Side-chain swaps in a nanobody against a Jannaschia DUF3572 protein

The starting design is a nanobody (VHH) that sits against a mostly helical surface of a DUF3572 domain-containing protein from Jannaschia. All structures here are modelled, and the effects on binding are estimates drawn from them that no experiment has tested.

Target sequence, possibly one domain of the protein: MKQDDAEVIALNALAWIAGADLLDTFQSSTGVDRDTIRQAAQDPELLGAVLDFVMMDDDWVQGVCRAQSLRHETFLAARAALPGGQSPHWT

Starting nanobody: QVQLQESGGGLVQPGGSLTLSCAASGYPILLITVGWFRQAPGKENEGVAAIIGVGGDITYADSVKGRFTISRDNAKDTVYLRMNSLKPEDTAIYYCASVVPGGYSGEDKDYWGQGTQVTVSS

In silico complex, binder last:
Amino acid sequence: MKQDDAEVIALNALAWIAGADLLDTFQSSTGVDRDTIRQAAQDPELLGAVLDFVMMDDDWVQGVCRAQSLRHETFLAARAALPGGQSPHWT
Amino acid sequence: QVQLQESGGGLVQPGGSLTLSCAASGYPILLITVGWFRQAPGKENEGVAAIIGVGGDITYADSVKGRFTISRDNAKDTVYLRMNSLKPEDTAIYYCASVVPGGYSGEDKDYWGQGTQVTVSS
Repeated sequence: MKQDDAEVIALNALAWIAGADLLDTFQSSTGVDRDTIRQAAQDPELLGAVLDFVMMDDDWVQGVCRAQSLRHETFLAARAALPGGQSPHWT
Repeated sequence: QVQLQESGGGLVQPGGSLTLSCAASGYPILLITVGWFRQAPGKENEGVAAIIGVGGDITYADSVKGRFTISRDNAKDTVYLRMNSLKPEDTAIYYCASVVPGGYSGEDKDYWGQGTQVTVSS
């Protein structure tokens, strides 16, 4: 998956977070402010953190995937394609 | 909660230009669909232009293609409608509207501004 495709998936996940009334929770969890969120399209590290936040709750992952018609494996591939999604110590 | 405030309306001669602004608060506009609608006296509400969601695809009504340009500034949470080559039939109240994705429920929520009057008359 290209990073650009993963960025769109993560931006739509952020839209889902906002529509689910979880935006304040996201900000508390990550420490980011609203100005940072307004520029999220230009911040792939933030977009990775969005997907990490969603993965904290299986119901959130299901909601995000349903909204975008994604399979779970496609969601995980999007995380892997964003900064911090792969470890140099893979097994 | 999204709050929308339109500005930039006024009186202009045929062939003139105006730029409308829609300032959004409470929600980053990069995450939502924002568009312009208009209602002339005695007529139904008509969609004019929209920027659709995160992907930012743009649509126009056939009656305004080539004359109107919609754009957004995500850093300022503002959507613009640049109207060129204005005609008397463009006279209407122009409303900014947004569609916010429904999250858990899947039911989208609509928010509307108060409107700004555009009058095209010689």

Residues are numbered sequentially along each chain, not by an antibody scheme. In the binder's CDR1 loop, Y27 rests on target A18 and hydrogen-bonds to the backbone of A15 and G19, while L31 lies against target L14 and A15. V54 in CDR2 meets target L11 and N12, and framework D77 forms a salt bridge with target R38. In CDR3, Y104 contacts target W16, A20 and W60. Each mutant is made from the best design so far, the incumbent, and compared with it. All swaps are in the binder.

1. Q: L31 lies against target L14 and A15. What does L31Q do? A: It is predicted to destabilize the complex greatly, and the mutant has no reliable pose. A polar amide probably suits this nonpolar patch poorly.

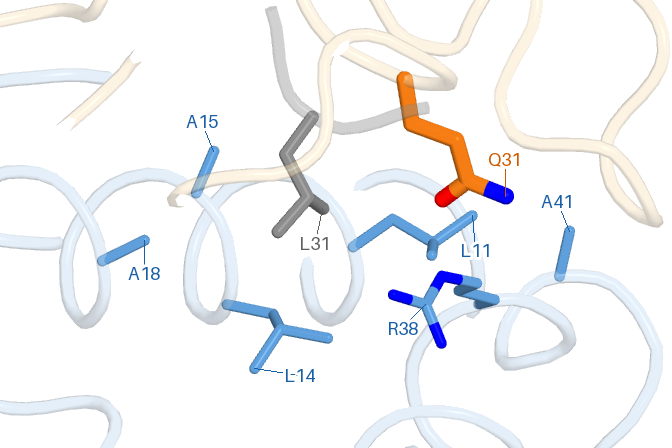
L31Q laid onto the incumbent's pose, with the old side chain gray, the new one orange and target residues, including L14 and A15, blue. In every panel, a dashed line is a polar contact in that particular model; the text counts only contacts that most of the models share.

2. Q: G103 in CDR3 only grazes target W16, G19 and A20. How does G103M fare? A: Destabilization is predicted. The binder cannot be placed with confidence, but methionine may crowd the site or restrict a loop shape that glycine allows.

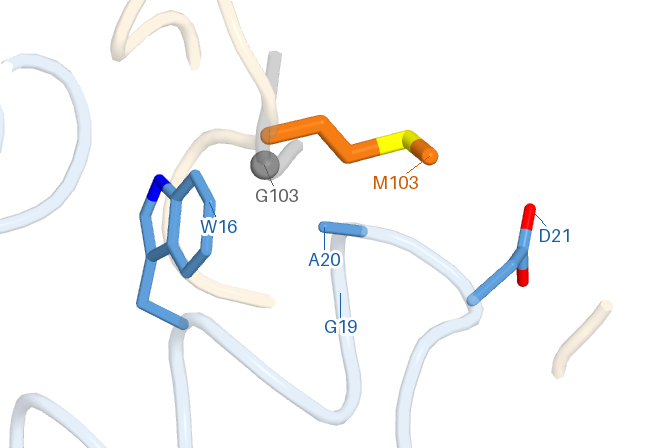
G103M beside target W16, G19, A20 and D21.

3. Q: What if L31I puts leucine's isomer against target L14 and A15? A: The complex is predicted to be destabilized, and the pose is uncertain. Isoleucine is similarly nonpolar but branches nearer the backbone, which suggests that shape matters here.

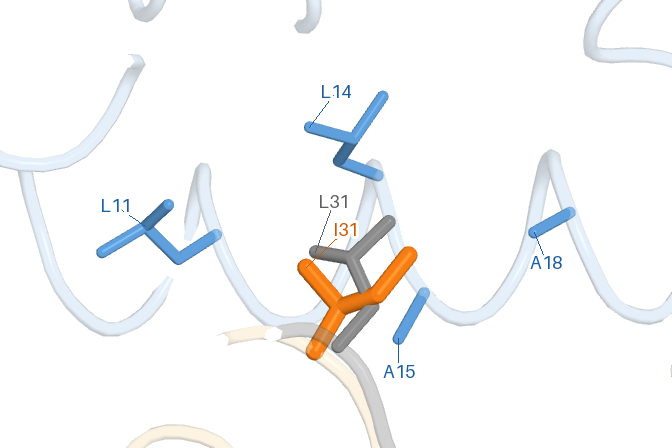
L31I with target L11, L14, A15 and A18.

4. Q: Y27 touches target A18 and hydrogen-bonds to the backbone of A15 and G19. What follows from Y27Q? A: This swap is predicted to stabilize the complex, and the mutant becomes the incumbent. Q27 keeps the A18 contact without those hydrogen bonds, while the backbone of binder G103 gains one to target W16. Removing the bulky ring may let CDR3 settle closer.

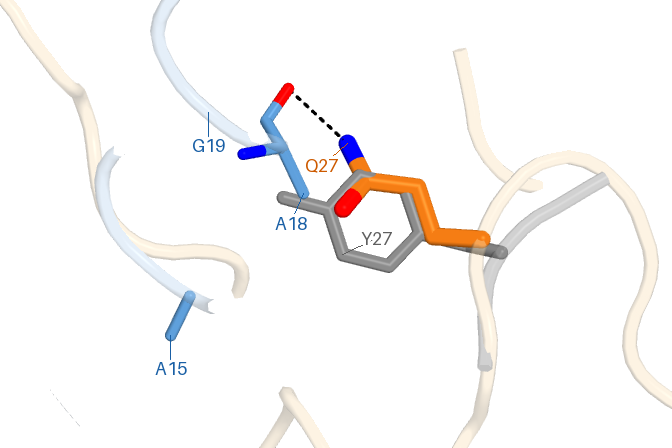
Y27Q with target A15, A18 and G19.

5. Q: P28 rests on target L23, and D57 in CDR2 makes no lasting contact. What do P28L and D57R do together? A: The pair is predicted to destabilize the complex. L28 reaches target I37 and R38 as well as L23, and R57 finds no steady partner. These contacts do not explain the loss, and neither swap can be singled out.

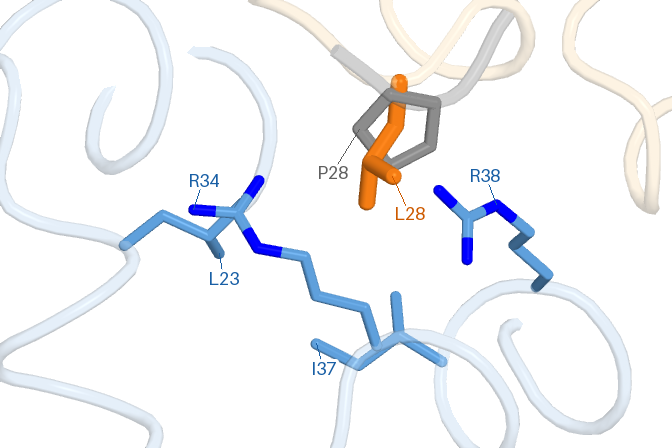
P28L with target L23, R34, I37 and R38.

6. Q: L31V shortens the side chain that meets target L14 and A15. What happens? A: A large destabilization is predicted. V31 still touches both residues, and binder L30 now meets target L11. Valine, branched like isoleucine, may reach the same partners as leucine while filling the space less well.

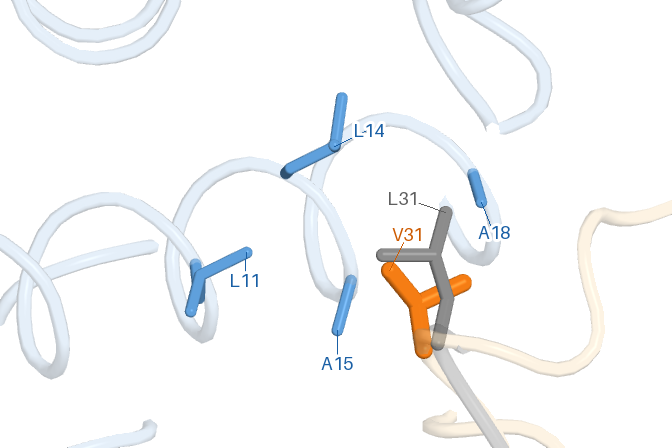
L31V with target L11, L14, A15 and A18.

7. Q: Y104 sits against target W16, A20 and W60, hydrogen-bonding to the last. What is the effect of Y104T? A: It is predicted to destabilize the complex strongly. T104 retains only W16, probably because threonine is too short to span the patch between the target tryptophans.

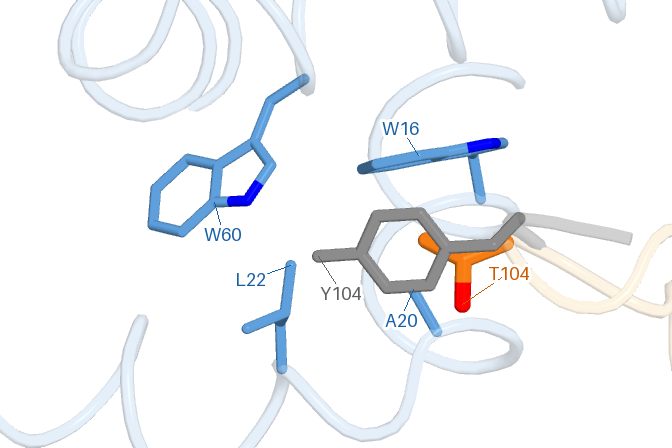
Y104T with target W16, A20, L22 and W60.

8. Q: L30 brushes target L11, I37, R38, A40 and A41. How does L30E fare? A: The prediction is a greatly destabilized complex, with no dependable pose. Although target R38 offers an opposite charge, the surroundings are mostly nonpolar, and stripping water from a carboxylate there is probably costly.

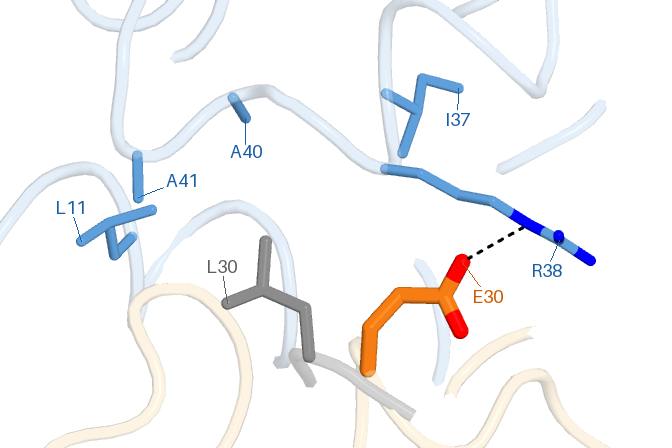
L30E among target L11, I37, R38, A40 and A41.

9. Q: What happens when Y104S places serine where tyrosine meets target W16, A20 and W60? A: Strong destabilization is predicted. S104 touches only W16. Binder Q27 also loses target A18, and binder G103 loses its hydrogen bond to W16, so the ring may help seat other parts of the interface.

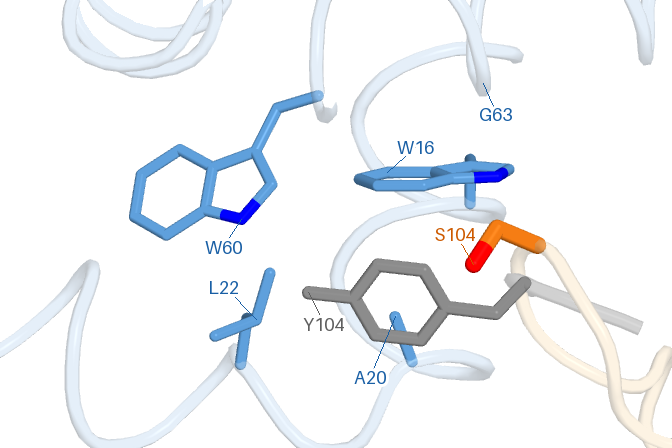
Y104S with target W16, A20, L22 and W60.

10. Q: L30 lightly touches target L11, I37, R38, A40 and A41, while L31 rests on target L14 and A15. What do L30Y and L31M do? A: Together they are predicted to destabilize the complex severely. No clear pose emerges. Reshaping both leucines may spoil the fit of CDR1, though each swap's share is unknown.

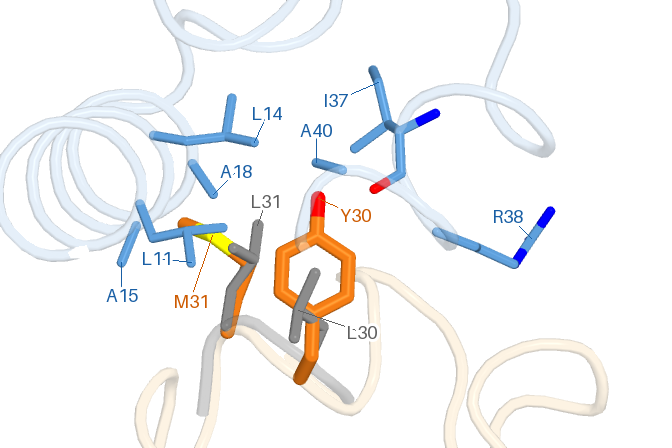
L30Y and L31M laid onto the incumbent's pose, near target L11, L14, A15, I37 and R38.

11. Q: The G103 backbone hydrogen-bonds to target W16, and Y104 contacts target W16, A20 and W60. What comes of G103F with Y104H? A: This mutant is predicted to destabilize the complex greatly. F103 keeps the backbone bond and lies against W16 and A20, but H104 has no steady contact. Packing at 103 apparently cannot replace what is lost at 104.

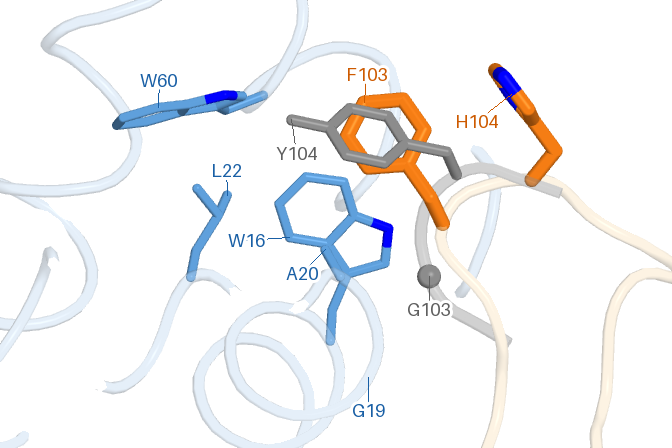
G103F and Y104H with target W16, G19, A20, L22 and W60.

12. Q: With Q27 now present, L31 still meets target L14 and A15. What does L31I do in this setting? A: It is predicted to destabilize the complex, this time by a large margin. The pose is again uncertain. As with valine, branching next to the backbone seems a poor fit.

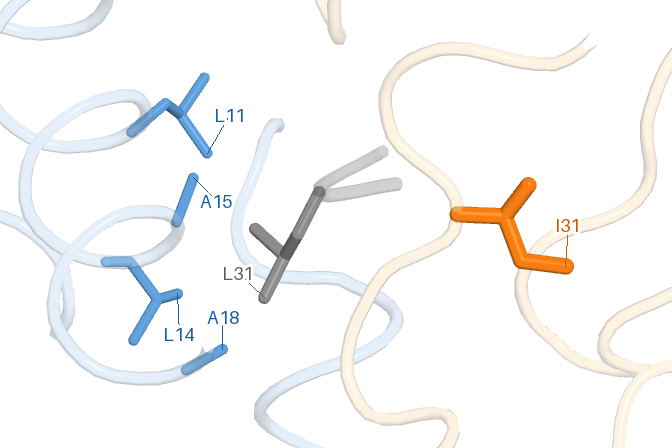
L31I laid onto the incumbent's pose, beside target L11, L14, A15 and A18.

13. Q: G26 skims target R34, and Y104 engages target W16, A20 and W60. How do G26N and Y104H fare? A: A large destabilization is predicted. N26 still only skims R34, while H104 makes faint contact with target W16, A20 and R66. The smaller, more polar ring is the likelier cause, although histidine is not tested alone.

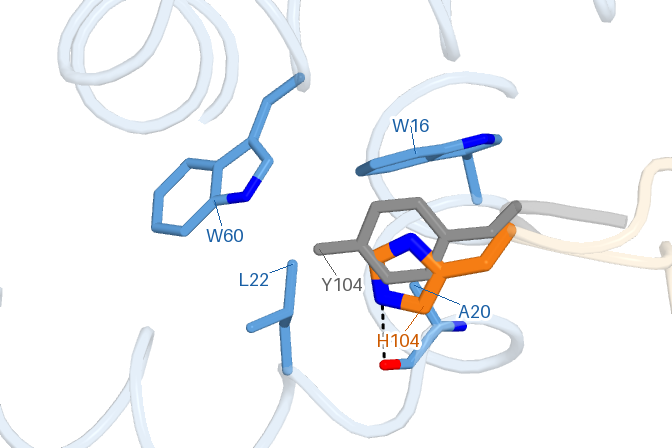
Y104H with target W16, A20, L22 and W60.

14. Q: What does L30W do where leucine grazes target L11, I37, R38, A40 and A41? A: The swap is predicted to destabilize the complex sharply, leaving no trustworthy pose. Tryptophan may be too bulky, since light contact need not mean spare room.

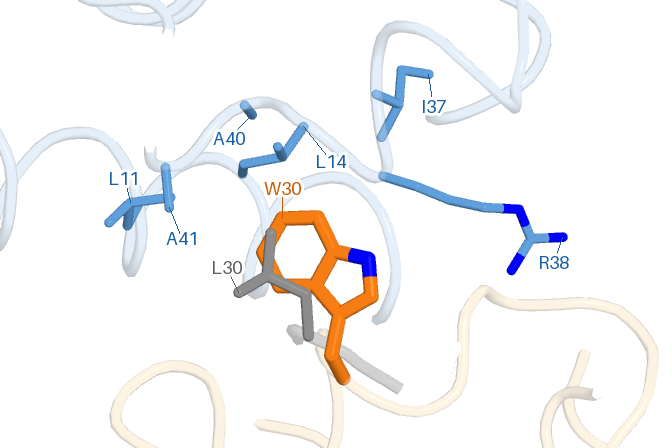
L30W among target L11, L14, I37, R38, A40 and A41.

15. Q: Y104 lies against target W16, A20 and W60 and hydrogen-bonds to W60. What happens when Y104F removes its hydroxyl? A: Stabilization is predicted, and F104 joins Q27 in the incumbent. The hydrogen bond goes, but the ring keeps its packing partners and adds target L22. This patch seems to value a large nonpolar surface more than that bond.

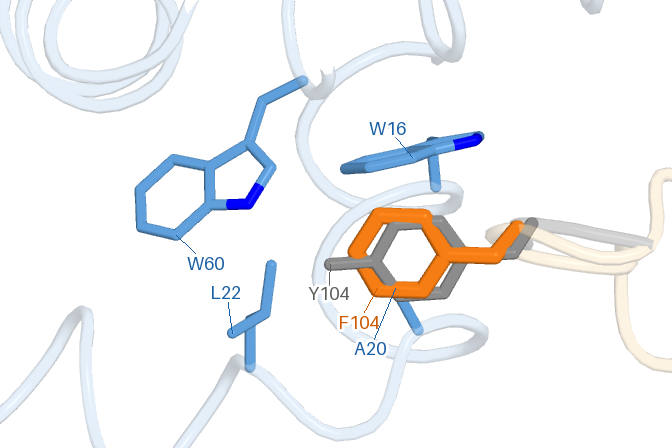
Y104F with target W16, A20, L22 and W60.

16. Q: P28 now touches target L23 and I37, and F104 touches target W16, A20, L22 and W60. What do P28F and F104W do? A: The pair is predicted to stabilize the complex, and both are carried forward. F28 spreads over target L23, R34, I37 and R38. W104 contacts target W16, A20, D59 and W60 and hydrogen-bonds to the A20 backbone, while its own backbone bonds to target R66. The L22 contact goes, as does that of binder Q27 with target A18. The larger rings probably cover more surface, but neither can take the credit alone.

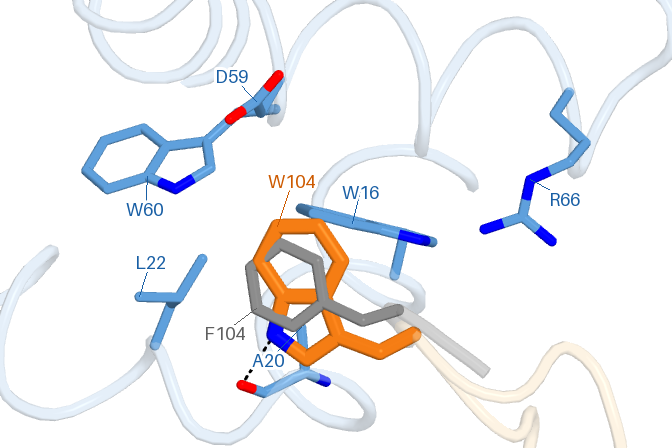
F104W with target W16, A20, L22, D59, W60 and R66.

17. Q: P101 just reaches target A15 and G19, and the G103 backbone bonds to target W16. What follows from P101I with G103W? A: The complex is predicted to be heavily destabilized, and the binder's placement is unclear. Replacing both proline and glycine with bulky residues may distort CDR3.

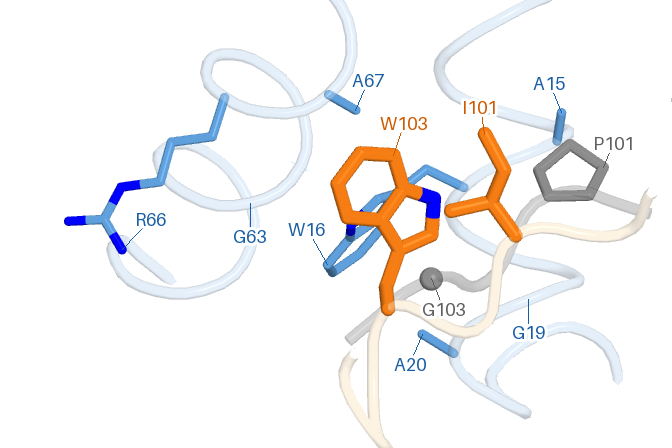
P101I and G103W near target A15, W16, G19, A20 and R66.

The best design overall is mutant 16, which differs from the start by Y27Q, P28F and Y104W. Together these swaps are predicted to stabilize the complex greatly, and the interface is modelled with confidence.

Final nanobody: QVQLQESGGGLVQPGGSLTLSCAASGQFILLITVGWFRQAPGKENEGVAAIIGVGGDITYADSVKGRFTISRDNAKDTVYLRMNSLKPEDTAIYYCASVVPGGWSGEDKDYWGQGTQVTVSS

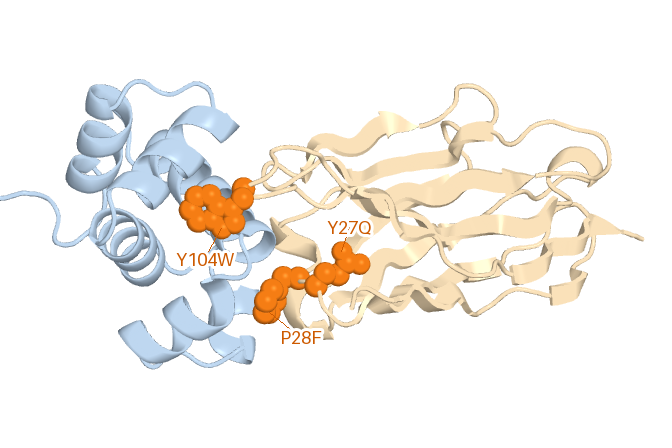
The whole final complex, with the target pale blue, the binder pale orange and the side chains from Y27Q, P28F and Y104W as orange spheres.

Against this target, the predictions favor a large, mostly nonpolar aromatic residue at binder position 104, facing target W16, A20 and W60, and leucine at 31, facing target L14 and A15. They prefer glutamine to tyrosine at 27 and, at least alongside W104, accept phenylalanine at 28 across target L23, R34, I37 and R38. They also favor keeping binder L30, which ends up against target R38, and binder G103, whose backbone bonds to target W16. Binder V54 and D77 retain their nonpolar contacts and salt bridge, respectively, though neither is varied. The swaps to avoid, by these predictions, are small polar residues and probably histidine at 104, glutamine or beta-branched residues at 31, a negative charge or large ring at 30, and added bulk at 103.